Biochemist: One histidine stands out at this site, on a helix between two acidic neighbours. It belongs to our target, an ArsR family transcriptional regulator from Bacillales: MDNDIKQAIGIFKALGEENRMKITKILVTENNLCCTEISRELESIAGSTLSHHLKILTECGILSTYKDGTYKYYQVDHELLKRFAPFVLE

The starting binder is an antibody Fv: VH: QVQLVQSGAEVKKPGASVKVSCKASGYNFLIYQMHWVRQAPGQGLEWMGETVPSDGYTTYNEKFKGKATMTRDTSTSTAYMELSSLRSEDTAVYYCTIRTAREKALEYWGQGTLVTVSS VL: DIVMTQTPLSLSVTPGQPASISCRSSQSLVDRFGEIYLEWYLQKPGQSPKLLIYKVSNRASGVPDRFSGSGSGTGFTLKISRVEAEDVGVYYCFQYKDQKGTFGGGTKLEIK

The two are predicted to dock like this:
Amino acid sequence: MDNDIKQAIGIFKALGEENRMKITKILVTENNLCCTEISRELESIAGSTLSHHLKILTECGILSTYKDGTYKYYQVDHELLKRFAPFVLE
Amino acid sequence: QVQLVQSGAEVKKPGASVKVSCKASGYNFLIYQMHWVRQAPGQGLEWMGETVPSDGYTTYNEKFKGKATMTRDTSTSTAYMELSSLRSEDTAVYYCTIRTAREKALEYWGQGTLVTVSS
Amino acid sequence: DIVMTQTPLSLSVTPGQPASISCRSSQSLVDRFGEIYLEWYLQKPGQSPKLLIYKVSNRASGVPDRFSGSGSGTGFTLKISRVEAEDVGVYYCFQYKDQKGTFGGGTKLEIK
Repeated sequence: MDNDIKQAIGIFKALGEENRMKITKILVTENNLCCTEISRELESIAGSTLSHHLKILTECGILSTYKDGTYKYYQVDHELLKRFAPFVLE
Repeated sequence: QVQLVQSGAEVKKPGASVKVSCKASGYNFLIYQMHWVRQAPGQGLEWMGETVPSDGYTTYNEKFKGKATMTRDTSTSTAYMELSSLRSEDTAVYYCTIRTAREKALEYWGQGTLVTVSS
Repeated sequence: DIVMTQTPLSLSVTPGQPASISCRSSQSLVDRFGEIYLEWYLQKPGQSPKLLIYKVSNRASGVPDRFSGSGSGTGFTLKISRVEAEDVGVYYCFQYKDQKGTFGGGTKLEIK
């Protein structure tokens, strides 16, 4: 299977869930957010469920994480989204 | 500790181009978005746009699309802003500044680079 | 684009007296998280701008407590309770809603 097709499948699986799509769109709009900031847009979502979604998005490369002090921040990879899911950048 | 050092003043002819550099130190270059701000002589501040250093994604103020090109080199922790097809109204001081994630504000500024466009 | 309108354009103040600078936006600055990214900057003569206030009312590090910010929605105010000679310069408001920034036109503060 072509490498780009394998990567695309992983990205589509990650984005194929309503909360992960919302998280990704939130970060496209306001990049560099911590968990607390992300969770405001998600209805009654448990912290462990949010961590699970962030892990999936990070493992497939849609998100990168960075520390600033005691807080962990997330950023989208805009070039990856432009390549595989450009409608998310709209 | 955090420091943004810009390249020196430039004098250019109309129609030329100029590339201003902004070297960052004292923090992880990938974390904070790099912004560029213009100030024409005797005028106010104008936001030109921003670059996400980790992937190079750039958002331009519509006024500067096609005029400005913002890039970066992560291996040297340096941001760049290039102006093409220079005109006399492009004469200004150009600042780089970073938007910190915690305060989410333009906390650290470069010293500014004067670009003068004259015939 | 969000337009930021500052008033007054200039202000001449006797040392020790209060000063007040207003900034209005063409639309609400409340983002989808309920946050307002409205900032105030001072540019002293011959210097780069310096952050005074972030998120409407928070003083940046090293900023004296005579500076305070307030406001909501579309109207914002920077107050200096007792103006000092070192406060001379041009004050700018700045909004950063949806990762697109706009500066106000500036307010020049002078000492009488």

Structural biologist: That is target His78. We number sequentially along each chain, with HC for the antibody's heavy chain and LC for its light. Every structure and binding outcome here is computed, not measured.

Biochemist: HC Asp55, in CDR-H2, packs against target His78 and hydrogen-bonds to its side chain and backbone, though it lies near the like charge of target Asp77. With D55T, would binding get stronger?

Structural biologist: No, it is predicted to weaken, and the mutant has no reliable pose. The carboxylate's hydrogen bonds probably outweigh the repulsion.

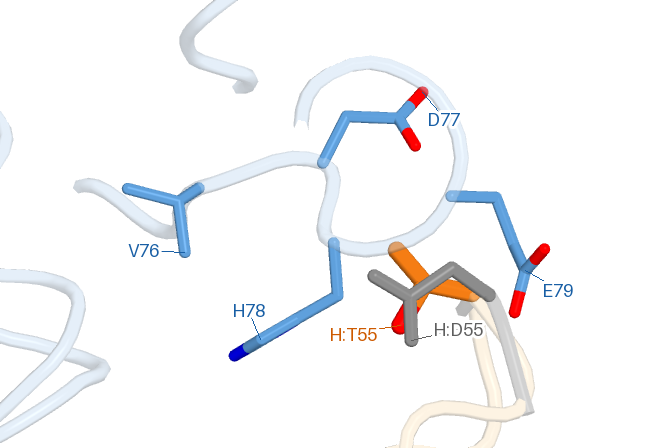
HC D55T overlaid on the earlier pose near target Asp77 and His78, with the old side chain gray, the new orange and the target blue. Only one of the repeated predictions is pictured each time, with dashes for its possible hydrogen bonds; a bond that most other predictions lack is treated as absent in the text.

Biochemist: LC Gln99, in CDR-L3, rests on target Thr29 and hydrogen-bonds to the backbone of target Asn31. Say what Q99Y does to the interaction.

Structural biologist: It loosens it greatly in the model, leaving the placement uncertain. A rigid ring may fit poorly where a flexible polar chain reaches the backbone.

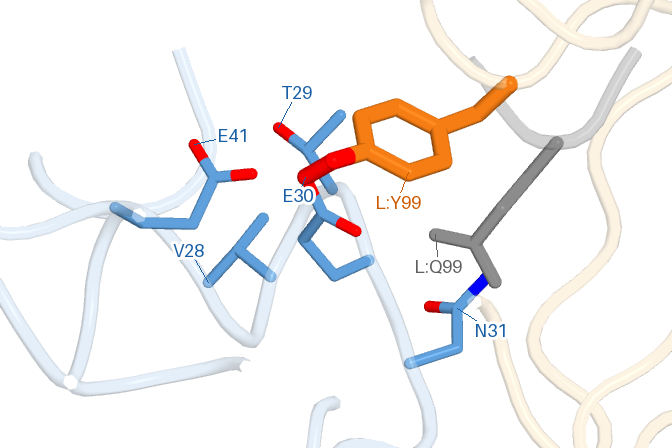
LC Q99Y beside target Thr29 and Asn31.

Biochemist: HC Arg102, in CDR-H3, only grazes target Asp68 and Tyr73. Does R102D undermine what the incumbent does well?

Structural biologist: Yes, predicted binding falls sharply, with no dependable pose. Such faint contacts don't explain that, though reversing the charge near an aspartate could contribute.

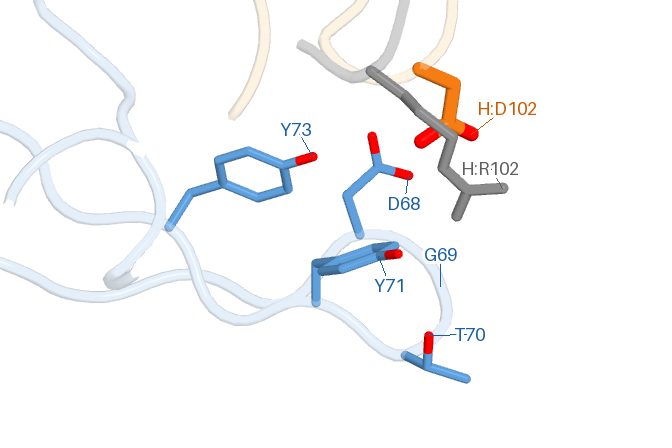
HC R102D overlaid near target Asp68 and Tyr73.

Biochemist: HC Tyr57, in CDR-H2, lies against target His78. Your call on Y57F: keep, cut or indifferent?

Structural biologist: Cut; modelled binding is far worse and the pose is unsettled. Only the hydroxyl goes, and it has no evident hydrogen bond to the target, so the cause is unclear.

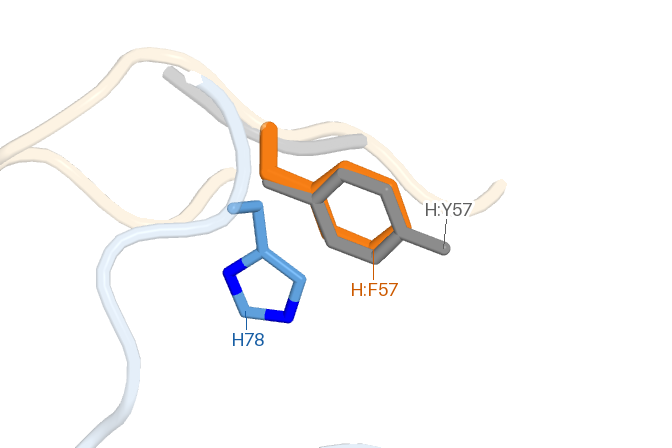
HC Y57F beside target His78.

Biochemist: Which direction does binding move when that same ring on His78 is replaced through HC Y57Q?

Structural biologist: Steeply downward, by prediction, again without a trustworthy pose. Neither a bare ring nor a polar chain substitutes, suggesting that the position needs both of tyrosine's features.

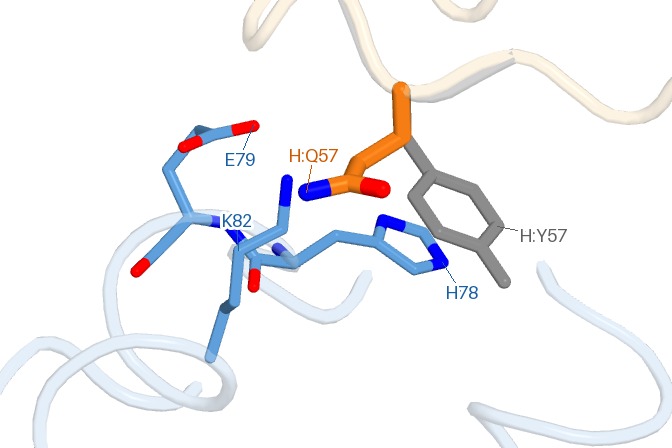
HC Y57Q overlaid near target His78, Glu79 and Lys82.

Biochemist: HC Ser54, also in CDR-H2, hydrogen-bonds to target Gln75. Does S54V favour binding or disfavour it?

Structural biologist: The model strongly disfavours it and cannot place the mutant with confidence. Valine has no hydroxyl for that bond, and its branch may crowd the target's strand.

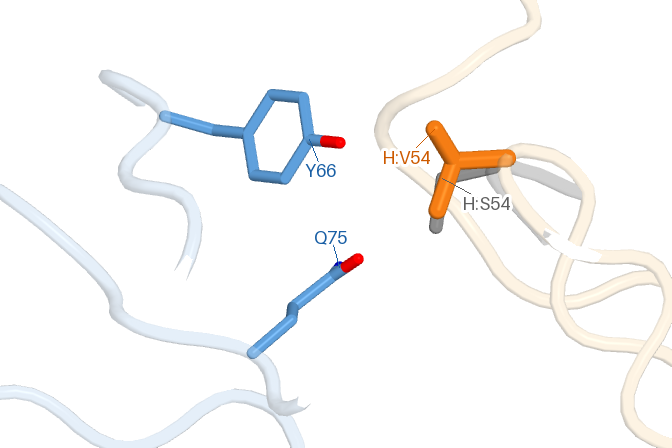
HC S54V overlaid near target Tyr66 and Gln75.

Biochemist: LC Phe33, in CDR-L1, sits against target Ile26, Glu30 and Glu41. Would F33H strengthen binding?

Structural biologist: No, it is expected to weaken greatly, and no clear pose emerges. Histidine is smaller and mostly neutral, so it may give up packing without gaining a firm charge pair.

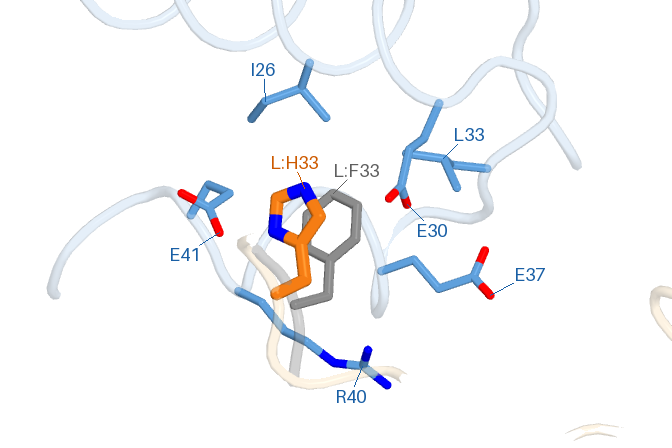
LC F33H overlaid near target Ile26, Glu30 and Glu41.

Biochemist: HC Ile31, in CDR-H1, packs against target Tyr66 while its backbone hydrogen-bonds to target Gln75. What does I31S do to the interaction?

Structural biologist: It loosens it severely in the prediction, and the pose becomes doubtful. Serine can still offer the backbone bond, so the likely loss is hydrophobic bulk against the ring.

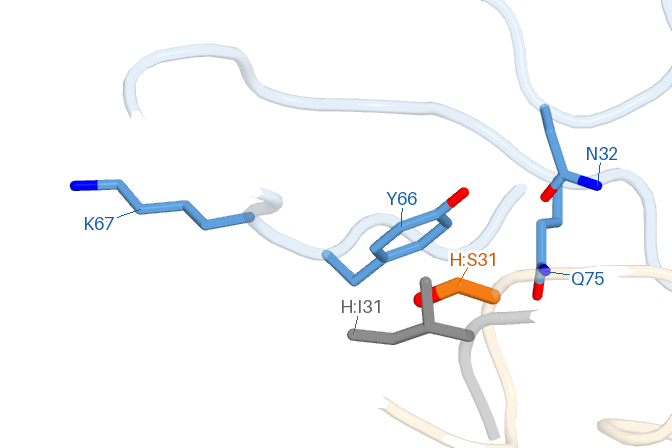
HC I31S beside target Tyr66 and Gln75.

Biochemist: Back to HC Arg102 and its light touch on target Asp68 and Tyr73. Does R102M undermine the incumbent?

Structural biologist: Yes, heavily, with computed binding down and no firm placement. Methionine keeps much of the length, so reach alone seems insufficient.

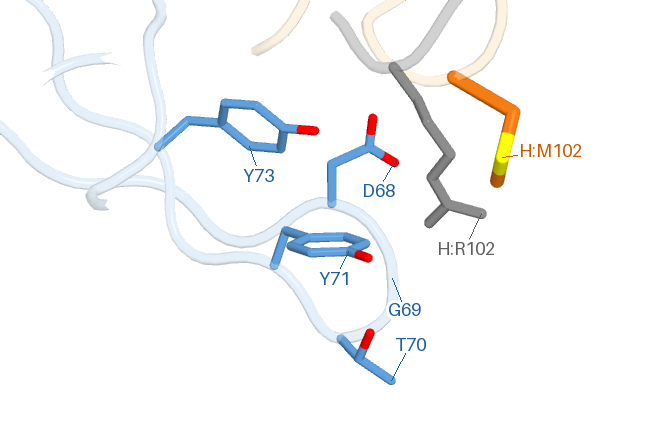
HC R102M overlaid near target Asp68 and Tyr73.

Biochemist: And HC R102N, a short polar residue at that same glancing contact: keep, cut or indifferent?

Structural biologist: Cut; predicted binding worsens greatly, without a credible pose. All three replacements remove the positive charge. Arginine may complement this acidic surface or support its own loop, but the contacts cannot say which.

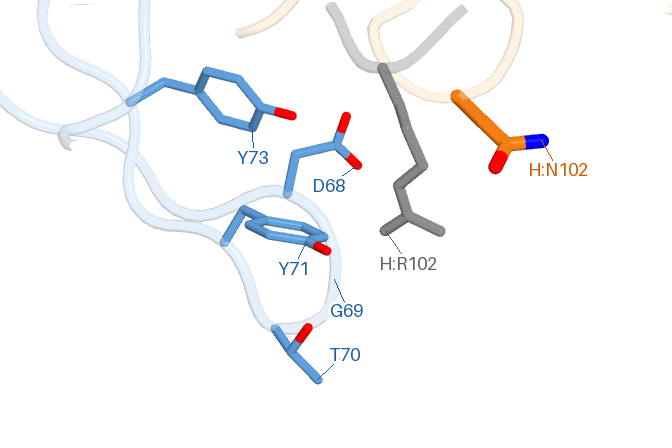
HC R102N overlaid near target Asp68 and Tyr73.

Biochemist: LC Tyr37, in CDR-L1, has no consistent contact with the target. Which way does binding move with Y37H?

Structural biologist: Upward in the model, so this mutant becomes the incumbent. The histidine just brushes target Glu30. A smaller polar ring may suit that acidic edge, although so faint a contact hardly explains the gain.

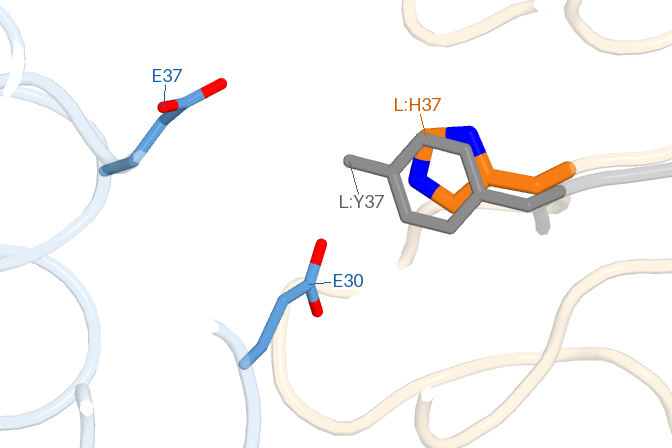
LC Y37H near target Glu30 and Glu37.

Biochemist: On that background, HC Asp55 still holds target His78, close to target Asp77. Does D55A favour binding or disfavour it?

Structural biologist: It is predicted to disfavour it strongly, with no convincing pose. Like threonine, alanine removes the repulsion but also the carboxylate, which again points to the bonds with His78.

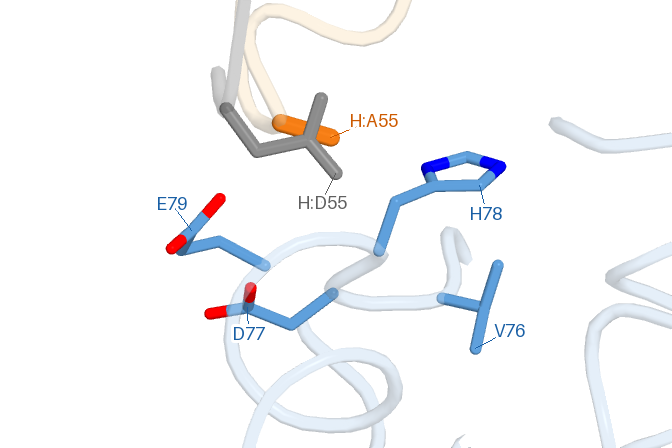
HC D55A overlaid near target Asp77 and His78.

Biochemist: In the incumbent, LC Gln99 packs against target Thr29 and now hydrogen-bonds to the backbone of target Val28. Would Q99R make binding stronger?

Structural biologist: Yes, by prediction, and the swap joins Y37H in the incumbent. Arginine hydrogen-bonds to the backbones of target Leu27 and Val28, and to target His78. Its flexible reach and multiple donors probably supply what tyrosine cannot.

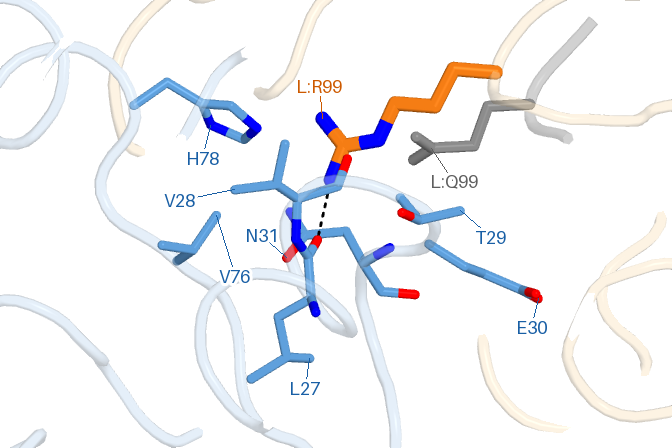
LC Q99R beside target Leu27, Val28 and His78.

Biochemist: LC Phe33 now lies against target Ile26, Glu30, Leu33 and Glu41. Say what F33R does to the interaction.

Structural biologist: It tightens it in the model, so we carry it forward too. Arginine packs against target Thr29, Glu30, Leu33 and Glu41 and forms salt bridges with both glutamates. Unlike histidine, it offers length and a dependable charge, which likely explains the difference. Elsewhere, HC Val52 gains packing against target His78, HC Lys104 meets target Glu30, and LC Arg32 hydrogen-bonds to the backbone of target Glu90.

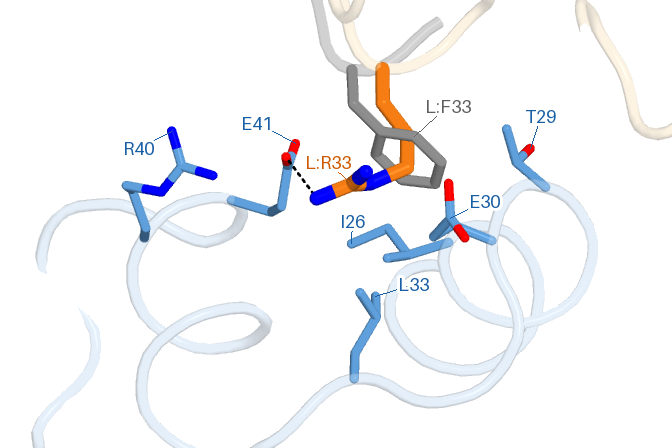
LC F33R near target Glu30, Leu33 and Glu41, with the old binder overlaid on the new pose.

Biochemist: HC Val52, in CDR-H2, has that contact with target His78. Does V52L undermine the incumbent?

Structural biologist: Yes, predicted binding drops, so valine stays. Leucine packs against target Gln75 instead. LC Arg32 trades its bond to target Glu90 for one to target Thr29, and LC His37 gains packing against target Glu30, but LC Arg99 loses its bond to target Val28. The longer side chain may nudge the whole interface.

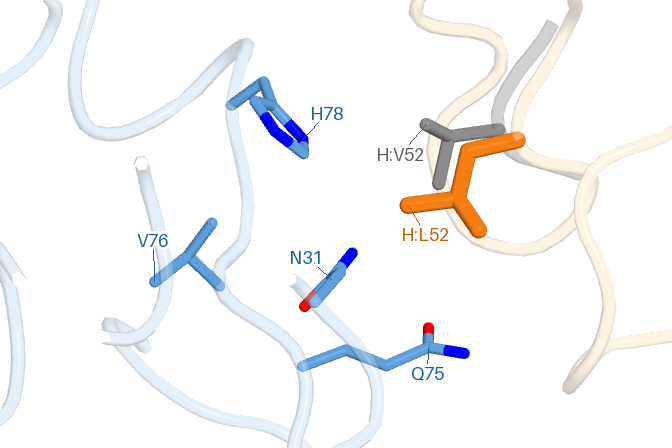
HC V52L near target Gln75 and His78.

Biochemist: Which design comes out best overall?

Structural biologist: The one with LC F33R/Y37H/Q99R. It has a confidently modelled interface and is predicted to bind far better than the start: VH: QVQLVQSGAEVKKPGASVKVSCKASGYNFLIYQMHWVRQAPGQGLEWMGETVPSDGYTTYNEKFKGKATMTRDTSTSTAYMELSSLRSEDTAVYYCTIRTAREKALEYWGQGTLVTVSS VL: DIVMTQTPLSLSVTPGQPASISCRSSQSLVDRRGEIHLEWYLQKPGQSPKLLIYKVSNRASGVPDRFSGSGSGTGFTLKISRVEAEDVGVYYCFQYKDRKGTFGGGTKLEIK

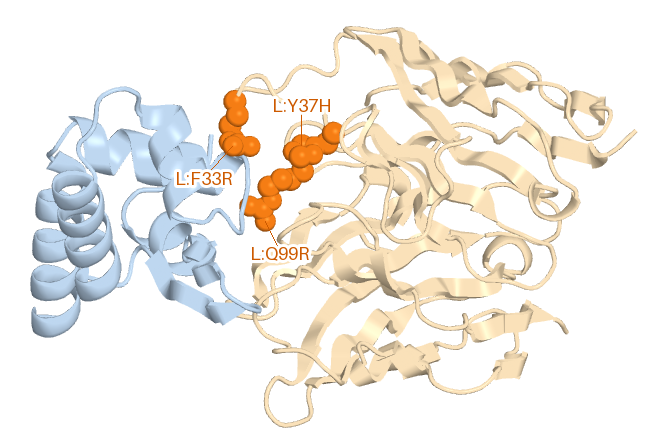
The final complex, with the target pale blue, the binder pale orange and the changed side chains as orange spheres.

Biochemist: So what does this target want from a binder?

Structural biologist: The predictions favour surrounding target His78 with the carboxylate of HC Asp55, the ring of HC Tyr57, compact HC Val52 and long LC Arg99, which also reaches the backbone of target Val28. Along the target's strands, they favour hydrophobic HC Ile31 against Tyr66 and small, polar HC Ser54 at Gln75.

The target's acidic patch suits positive or hydrogen-bonding partners: LC Arg33 for Glu30 and Glu41, LC His37, which ends up hydrogen-bonded to Glu30, and HC Lys104 for Glu37, though that lysine is never varied.

The models argue against tyrosine at LC 99, histidine at LC 33, extra bulk at HC 52, and stripping the polar groups from HC 54, 55 or 57. They also favour keeping HC Arg102, however little it seems to touch.